User: The target is an archaeal winged helix-turn-helix transcriptional regulator.

Target sequence: MSIDGVIRYSDCLINIVMVADAGCENMVTDKVKRELEMLKRHLIILKHVMENEPIGILKLAEETGIPSHKVRYSLRVLEQEGLIAASAPGAVTTERTEAFLRDLDIAIDGLQETVRGLKEIKLER

Starting nanobody, numbered sequentially: QVQLVESGGALVQPGGSLRLSCAASGFTVYSVNMRWYRQAPGKEREWVAGMKPGTNDRSYEDSVKGRFTISRDDARNTVYLQMNSLKPEDTAVYYCNVFIGRLYWGQGTQVTVSS

Folding the sequences together gives this model.
């Protein structure tokens, strides 16, 4: 990776400009990574609701360090999935939350296996 | 290790009162968010009341506010639900619950409000 490494470094920037698809930050894997980070945020917020219910957006943002607009979005997603419900003093979990938690480890293991499978695909020689 | 045992459920007339107990072991009740839930026949389990750790911060579902009081006895490691002015709609199995890394439930205690 001597001189080729310097060219390869520059080639990434050149390829981004030439393709006009916003460069290296538009890699296929970045989209998947963003979805996984969003899932992580949803689960962090759900855990805090389970620990501290009833709880509102401002307190969740304070305790998690997550910006309030992202907390609001995650609570909307969790409510749509039936994992939380609104109440007068704040968000509370539902009976469906317990079923979700029982299956969560299996679902995460499946994601981990899929990611491991990606590493097994040899695309470069 | 973590255990919750509810007691005090009974058959009572409308307008009557009951005090439910939730005896806890494996943790200290003053250090965690303690909650009461109930499940009426044919319905999903619903949150009723909660007491946050280390404070007198108590919260109630609208339908029980002013009638039910959650309290804590640290010496007995026990949480109570004082239920006053009971209505037939309060008929349910009552559960206490805590989340300490995992969700823990008691076995429940039956409250029946009927003439």
């Amino acid at each position: 990776m001597s001189i080729d490494g310097v060219i390869r470094y520059s080639d990434c920037l050149i390829n981004i400009v030439m393709v006009a698809d916003a460069g290296c930050e538009n890699m296929v894997t970045d989209k998947v990574k963003r979805e996984l980070e969003m899932l992580k945020r949803h689960l962090i917020i759900l855990k805090h609701v389970m620990e501290n219910e009833p709880i509102g957006i401002l307190k969740l943002a304070e305790e998690t360090g997550i910006p309030s607009h992202k907390v609001r979005y995650s609570l909307r997603v969790l409510e749509q999935e039936g994992l939380i419900a609104a109440s007068a003093p704040g968000a509370v979990t539902t009976e469906r939350t317990e079923a979700f938690l029982r299956d969560l480890d299996i679902a995460i293991d499946g994601l981990q296996e899929t990611v491991r499978g990606l590493k097994e695909i040899k695309l470069e020689r | 290790q973590v255990q919750l045992v509810e007691s005090g459920g009974a058959l009572v007339q409308p307008g009557g009162s009951l005090r439910l107990s939730c005896a806890a072991s494996g943790f200290t009740v003053y250090s965690v968010n303690m909650r009461w839930y109930r499940q009426a026949p044919g319905k999903e389990r619903e949150w009723v009341a909660g007491m946050k750790p280390g404070t007198n911060d108590r919260s109630y579902e609208d339908s029980v506010k002013g009638r039910f009081t959650i309290s804590r006895d640290d010496a007995r490691n026990t949480v109570y639900l004082q239920m006053n002015s009971l209505k037939p709609e309060d008929t349910a199995v009552y559960y206490c619950n805590v989340f300490i890394g995992r969700l823990y439930w008691g076995q429940g205690t039956q409250v029946t409000v009927s003439s």

Advisor: All structures and binding outcomes here are computed, not measured.

User: The first trial is S59L+N97F+F99N in the nanobody. What happens?

Advisor: S59 in CDR2 rests on target P54 and P89. In CDR3, N97 grazes target E53, and F99 lies against M50 and E51. The variant is expected to be a weaker binder, so the starting design remains the template. The model finds no reliable pose. Losing the ring beside M50 may matter, but the swaps cannot be separated.

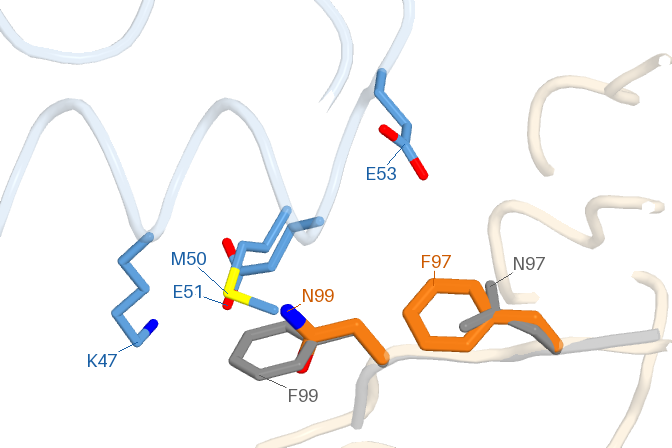
F99N and N97F overlaid on the earlier pose near target M50, E51 and E53, with old side chains gray, new ones orange and target residues blue. Here and below, any dashes link polar atoms that lie close in one sampled model; the discussion ignores those that don't recur across predictions.

User: What about S59E alone?

Advisor: Replacing the serine beside the target's two prolines is predicted to weaken binding, and the template stays. No convincing pose emerges, perhaps because proline rings offer a carboxylate no partner.

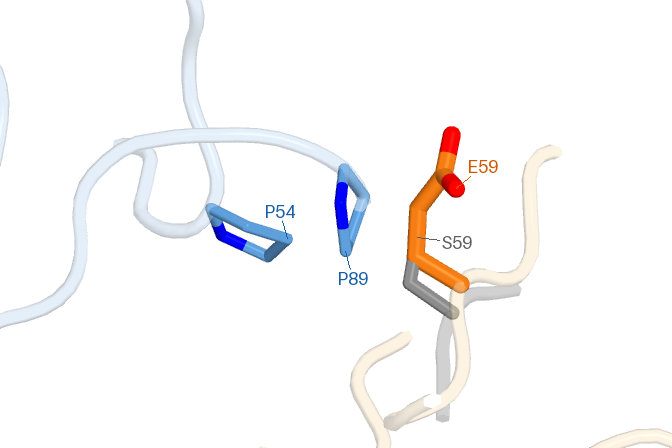
S59E beside target P54 and P89.

User: And L103F, in CDR3?

Advisor: L103 touches target M50 and E98. With phenylalanine, the design is expected to be a much stronger binder and becomes the template. F103 keeps those contacts and adds T97 and L101, so the broader ring probably covers this partly hydrophobic helical patch better.

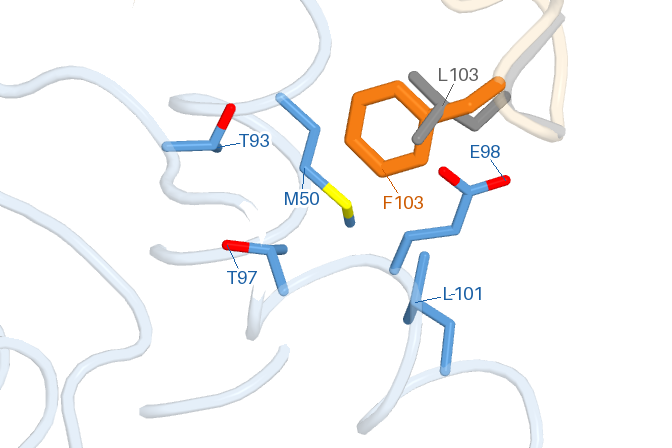
L103F among target M50, T97, E98 and L101.

User: How does K52R fare?

Advisor: The nanobody's K52, in CDR2, hydrogen-bonds to the backbone of target N52 and P54. The variant is less likely to bind, by the model, so lysine stays. Arginine bonds to the same residues, leaving the decline unexplained by the contacts.

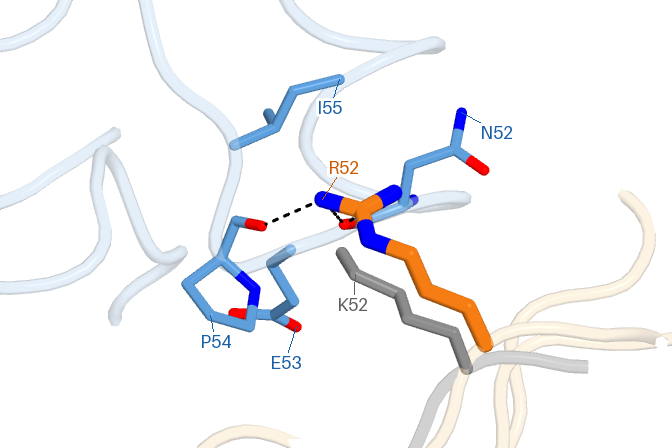
K52R near target N52 and P54.

User: Next is S59F+F99Y.

Advisor: S59 meets target P54 and P89, while F99 meets M50 and E51. The pair is predicted to strengthen binding and joins the template. Both new rings keep the same partners, and in the framework, E44 now touches target E95 and W47 reaches S87. Aromatic rings stack well on proline, a plausible benefit, though neither swap can be credited alone.

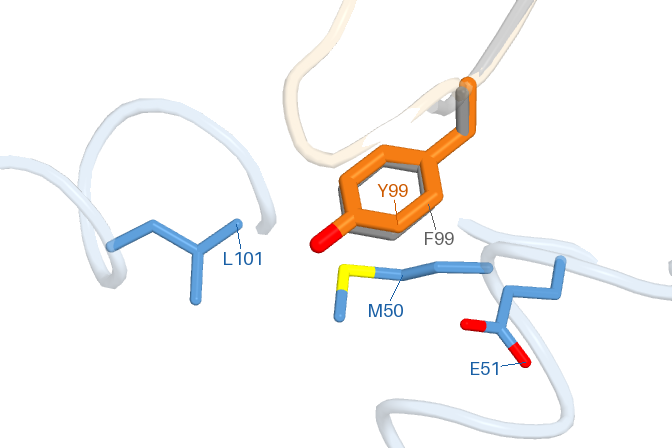
F99Y beside target M50, E51 and L101.

User: What does F103S do?

Advisor: F103 covers target M50, T97, E98 and L101. A much weaker binder is expected, and the template is unchanged. Serine only brushes M50 and E98. The nanobody's R45 gains packing against target E95, and W105 against E98, while E44 loses its packing on E95. Leaving the hydrophobic patch uncovered is the likely cost.

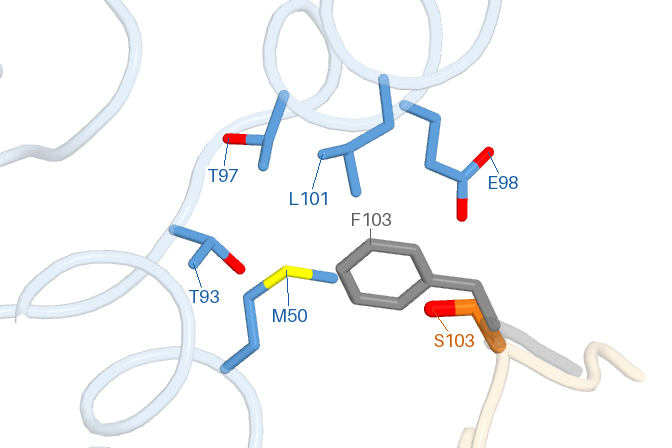
F103S among target M50, T97, E98 and L101.

User: And N33E+F59S+Y99F?

Advisor: N33, in CDR1, hydrogen-bonds to the backbone of target E51 and E53 and touches N52. F59 sits on the prolines, and Y99 on M50 and E51. This is predicted to weaken binding greatly, so the template stands. No dependable pose remains. The swaps at 59 and 99 merely restore an earlier template that did dock, which implicates N33E, probably through repulsion from the target's glutamates.

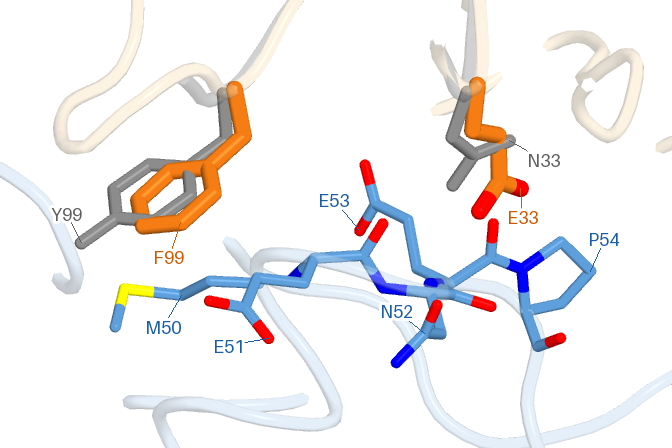
N33E and Y99F overlaid on the earlier pose along target M50 to P54.

User: What about F59L?

Advisor: F59 lies against target P54 and P89. The model rates the variant less likely to bind, so phenylalanine stays. Leucine touches both prolines too. Elsewhere, the nanobody's R45 forms a salt bridge with target E98, and its E44 comes close to the like-charged E95. A flat ring may suit the prolines better than a branched chain.

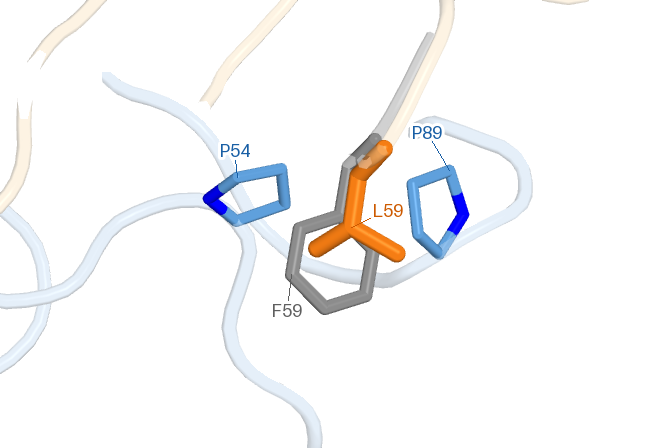
F59L against target P54 and P89.

User: How about N33K+F59W?

Advisor: N33 bonds to the target backbone at E51 and E53, and F59 covers the prolines. The result is expected to be a far weaker binder and is dropped. It has no reliable pose. Lysine may be too long for asparagine's bonds despite its complementary charge, or tryptophan may be too bulky.

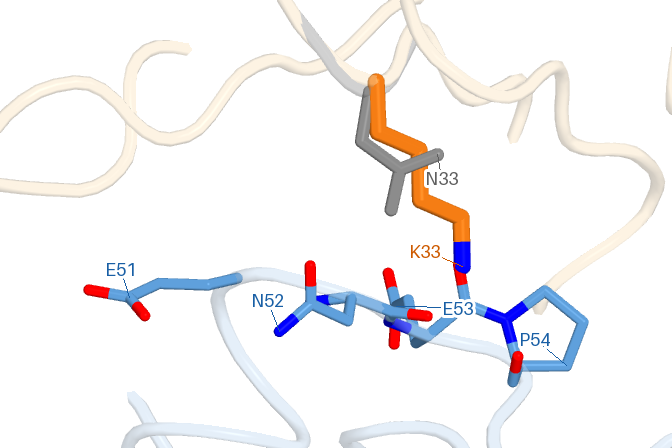
N33K overlaid on the earlier pose near target E51, N52 and E53.

User: And F103Q?

Advisor: Replacing the ring on target M50, T97, E98 and L101 is predicted to weaken binding sharply, so F103 stays. The model cannot place this variant with confidence. Glutamine is longer than serine but still polar, suggesting that the patch needs nonpolar surface.

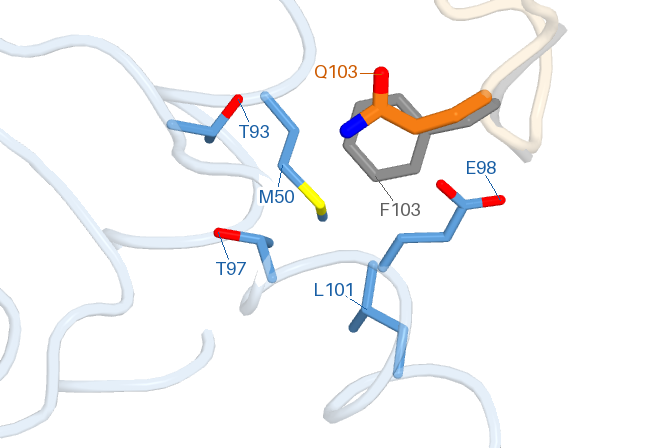
F103Q among target M50, T97, E98 and L101.

User: Next comes N33D+Y99D+F103Y.

Advisor: N33 bonds to the backbone of target E51 and E53, while Y99 and F103 both touch M50. By the model, this design is much less likely to bind, and the template holds. No clear pose appears. The aspartates may repel the target's glutamates, and the effect of F103Y cannot be separated from theirs.

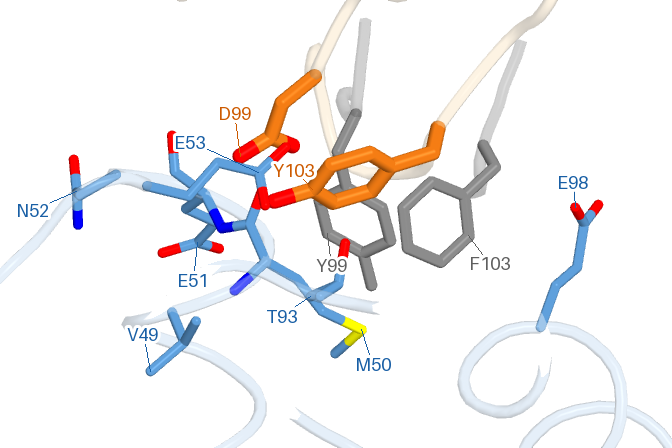
F103Y and Y99D overlaid on the earlier pose near target M50, E51, E53 and E98.

User: What happens with R35A+F59L+F103L?

Advisor: R35, in CDR1, hydrogen-bonds to target M50's backbone and lies against E53, forming a salt bridge. F59 covers the prolines, and F103 the helical patch. Binding is predicted to weaken greatly, so nothing is kept. The pose becomes uncertain. Leucine already trails phenylalanine at both 59 and 103, and alanine can make neither of arginine's polar bonds, so all three may contribute.

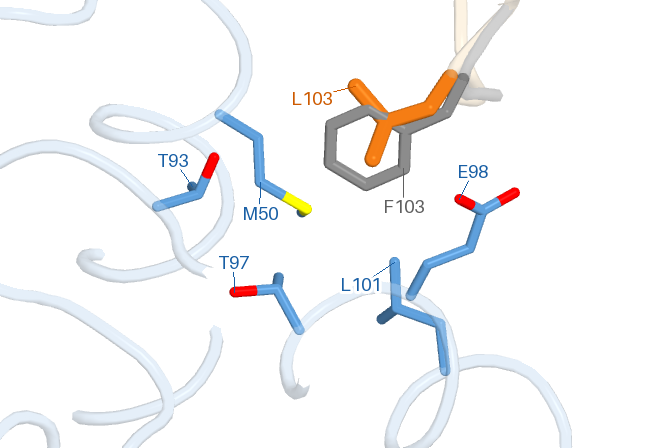
F103L overlaid on the earlier pose near target M50, T97, E98 and L101.

User: And R35K+F59Y+Y99K?

Advisor: R35 holds target M50 and E53, F59 meets the prolines, and Y99 touches M50 and E51. This variant is expected to be a much weaker binder, leaving the template as it is. There is no trustworthy pose. Lysine keeps the charge at 35 but may not reproduce arginine's branched bonding, and at 99 it removes a ring.

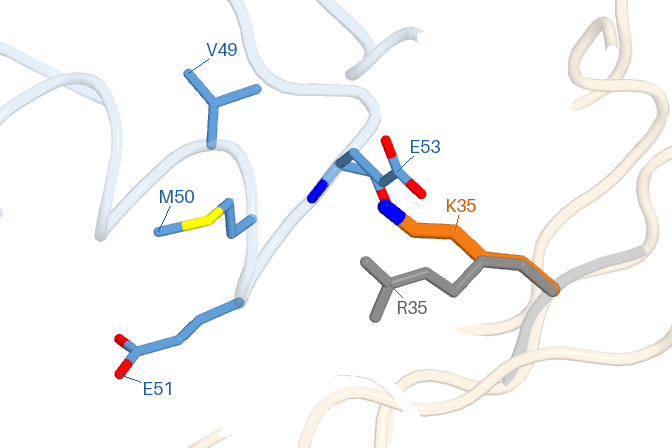
R35K overlaid on the earlier pose near target M50 and E53.

User: What about R35Q+K52E+F103Y?

Advisor: R35 pairs with target E53, K52 bonds to the backbone of target N52 and P54, and F103 covers the helical patch. The model finds binding far less likely, and the template stays. No settled pose results. Removing positive charges and adding a negative one probably suits this acidic surface poorly, again masking the tyrosine's effect.

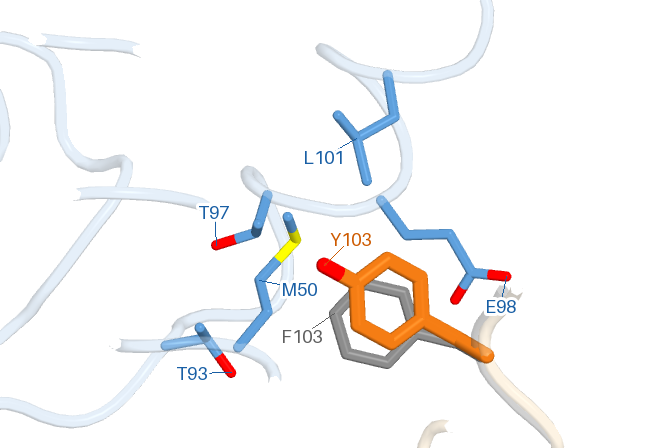
F103Y overlaid on the earlier pose near target M50, T97, E98 and L101.

User: How does V32T+G54K+F59Y fare?

Advisor: The nanobody's V32 in CDR1 and G54 in CDR2 make no lasting target contact, while F59 rests on the prolines. The combination is predicted to strengthen binding and becomes the template. Y59 keeps the same partners, and T32 and K54 form no stable contacts, so the contacts do not explain the gain. Added positive charge might help from a distance, but no swap is isolated.

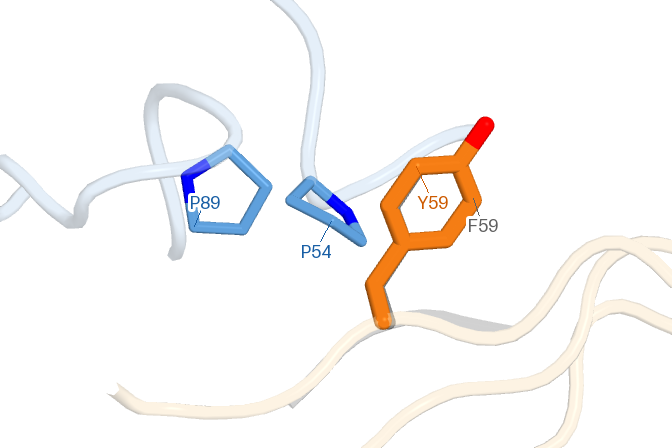
F59Y against target P54 and P89.

User: And N33H+R35F+K52Y?

Advisor: N33, R35 and K52 all hydrogen-bond to the target backbone between M50 and P54, and R35 also pairs with E53. A far weaker binder is expected, so the template is retained. The model gives no credible pose. Bulky rings probably disrupt this polar network, and the salt bridge cannot form.

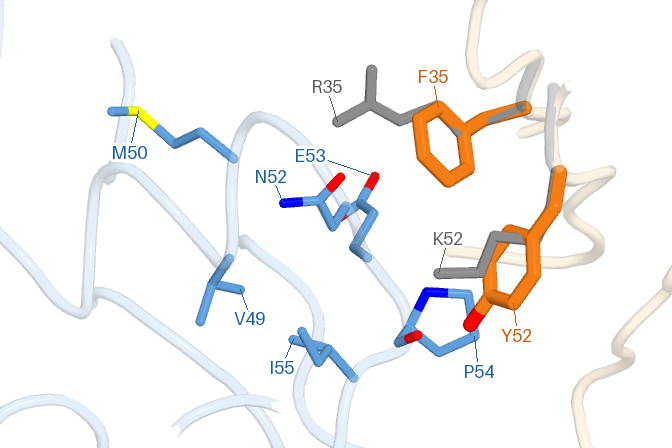
R35F and K52Y overlaid on the earlier pose near target M50, N52, E53 and P54.

User: Which design is best overall, and what does this target want?

Advisor: The best carries V32T+G54K+S59Y+F99Y+L103F. It is expected to be a much stronger binder than the start, with moderate confidence in its modelled interface.

Final sequence: QVQLVESGGALVQPGGSLRLSCAASGFTVYSTNMRWYRQAPGKEREWVAGMKPKTNDRYYEDSVKGRFTISRDDARNTVYLQMNSLKPEDTAVYYCNVYIGRFYWGQGTQVTVSS

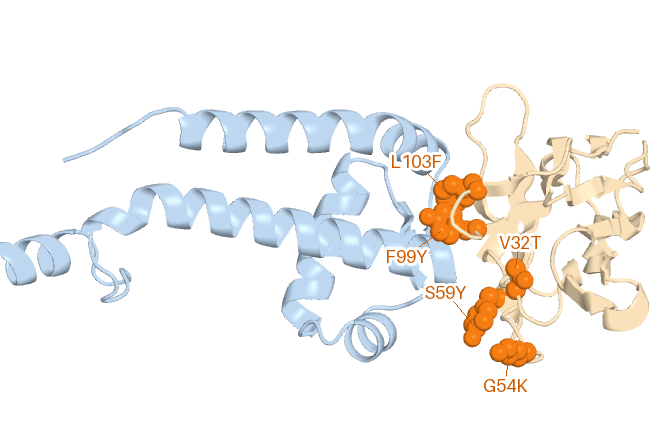
The final complex, with the target pale blue, the nanobody pale orange and side chains differing from the start as orange spheres.

The predictions favor aromatic side chains on the target's nonpolar patches. The clearest case is phenylalanine at nanobody position 103, over target M50, T97, E98 and L101. They also favor tyrosine or phenylalanine at 59, against P54 and P89, and a ring at 99, against M50 and E51.

Along target M50 to P54, they favor keeping the nanobody's N33, R35 and K52 for backbone hydrogen bonds and R35's salt bridge, although 33 and 35 change only alongside other swaps. Framework residues Y37, E44, R45, W47 and W105 complete the interface, but their alternatives are untested.

The predictions argue against serine or glutamine at 103, leucine in place of the rings at 59 or 103, glutamate at 59, arginine at 52, and probably new acidic side chains facing target E51 and E53.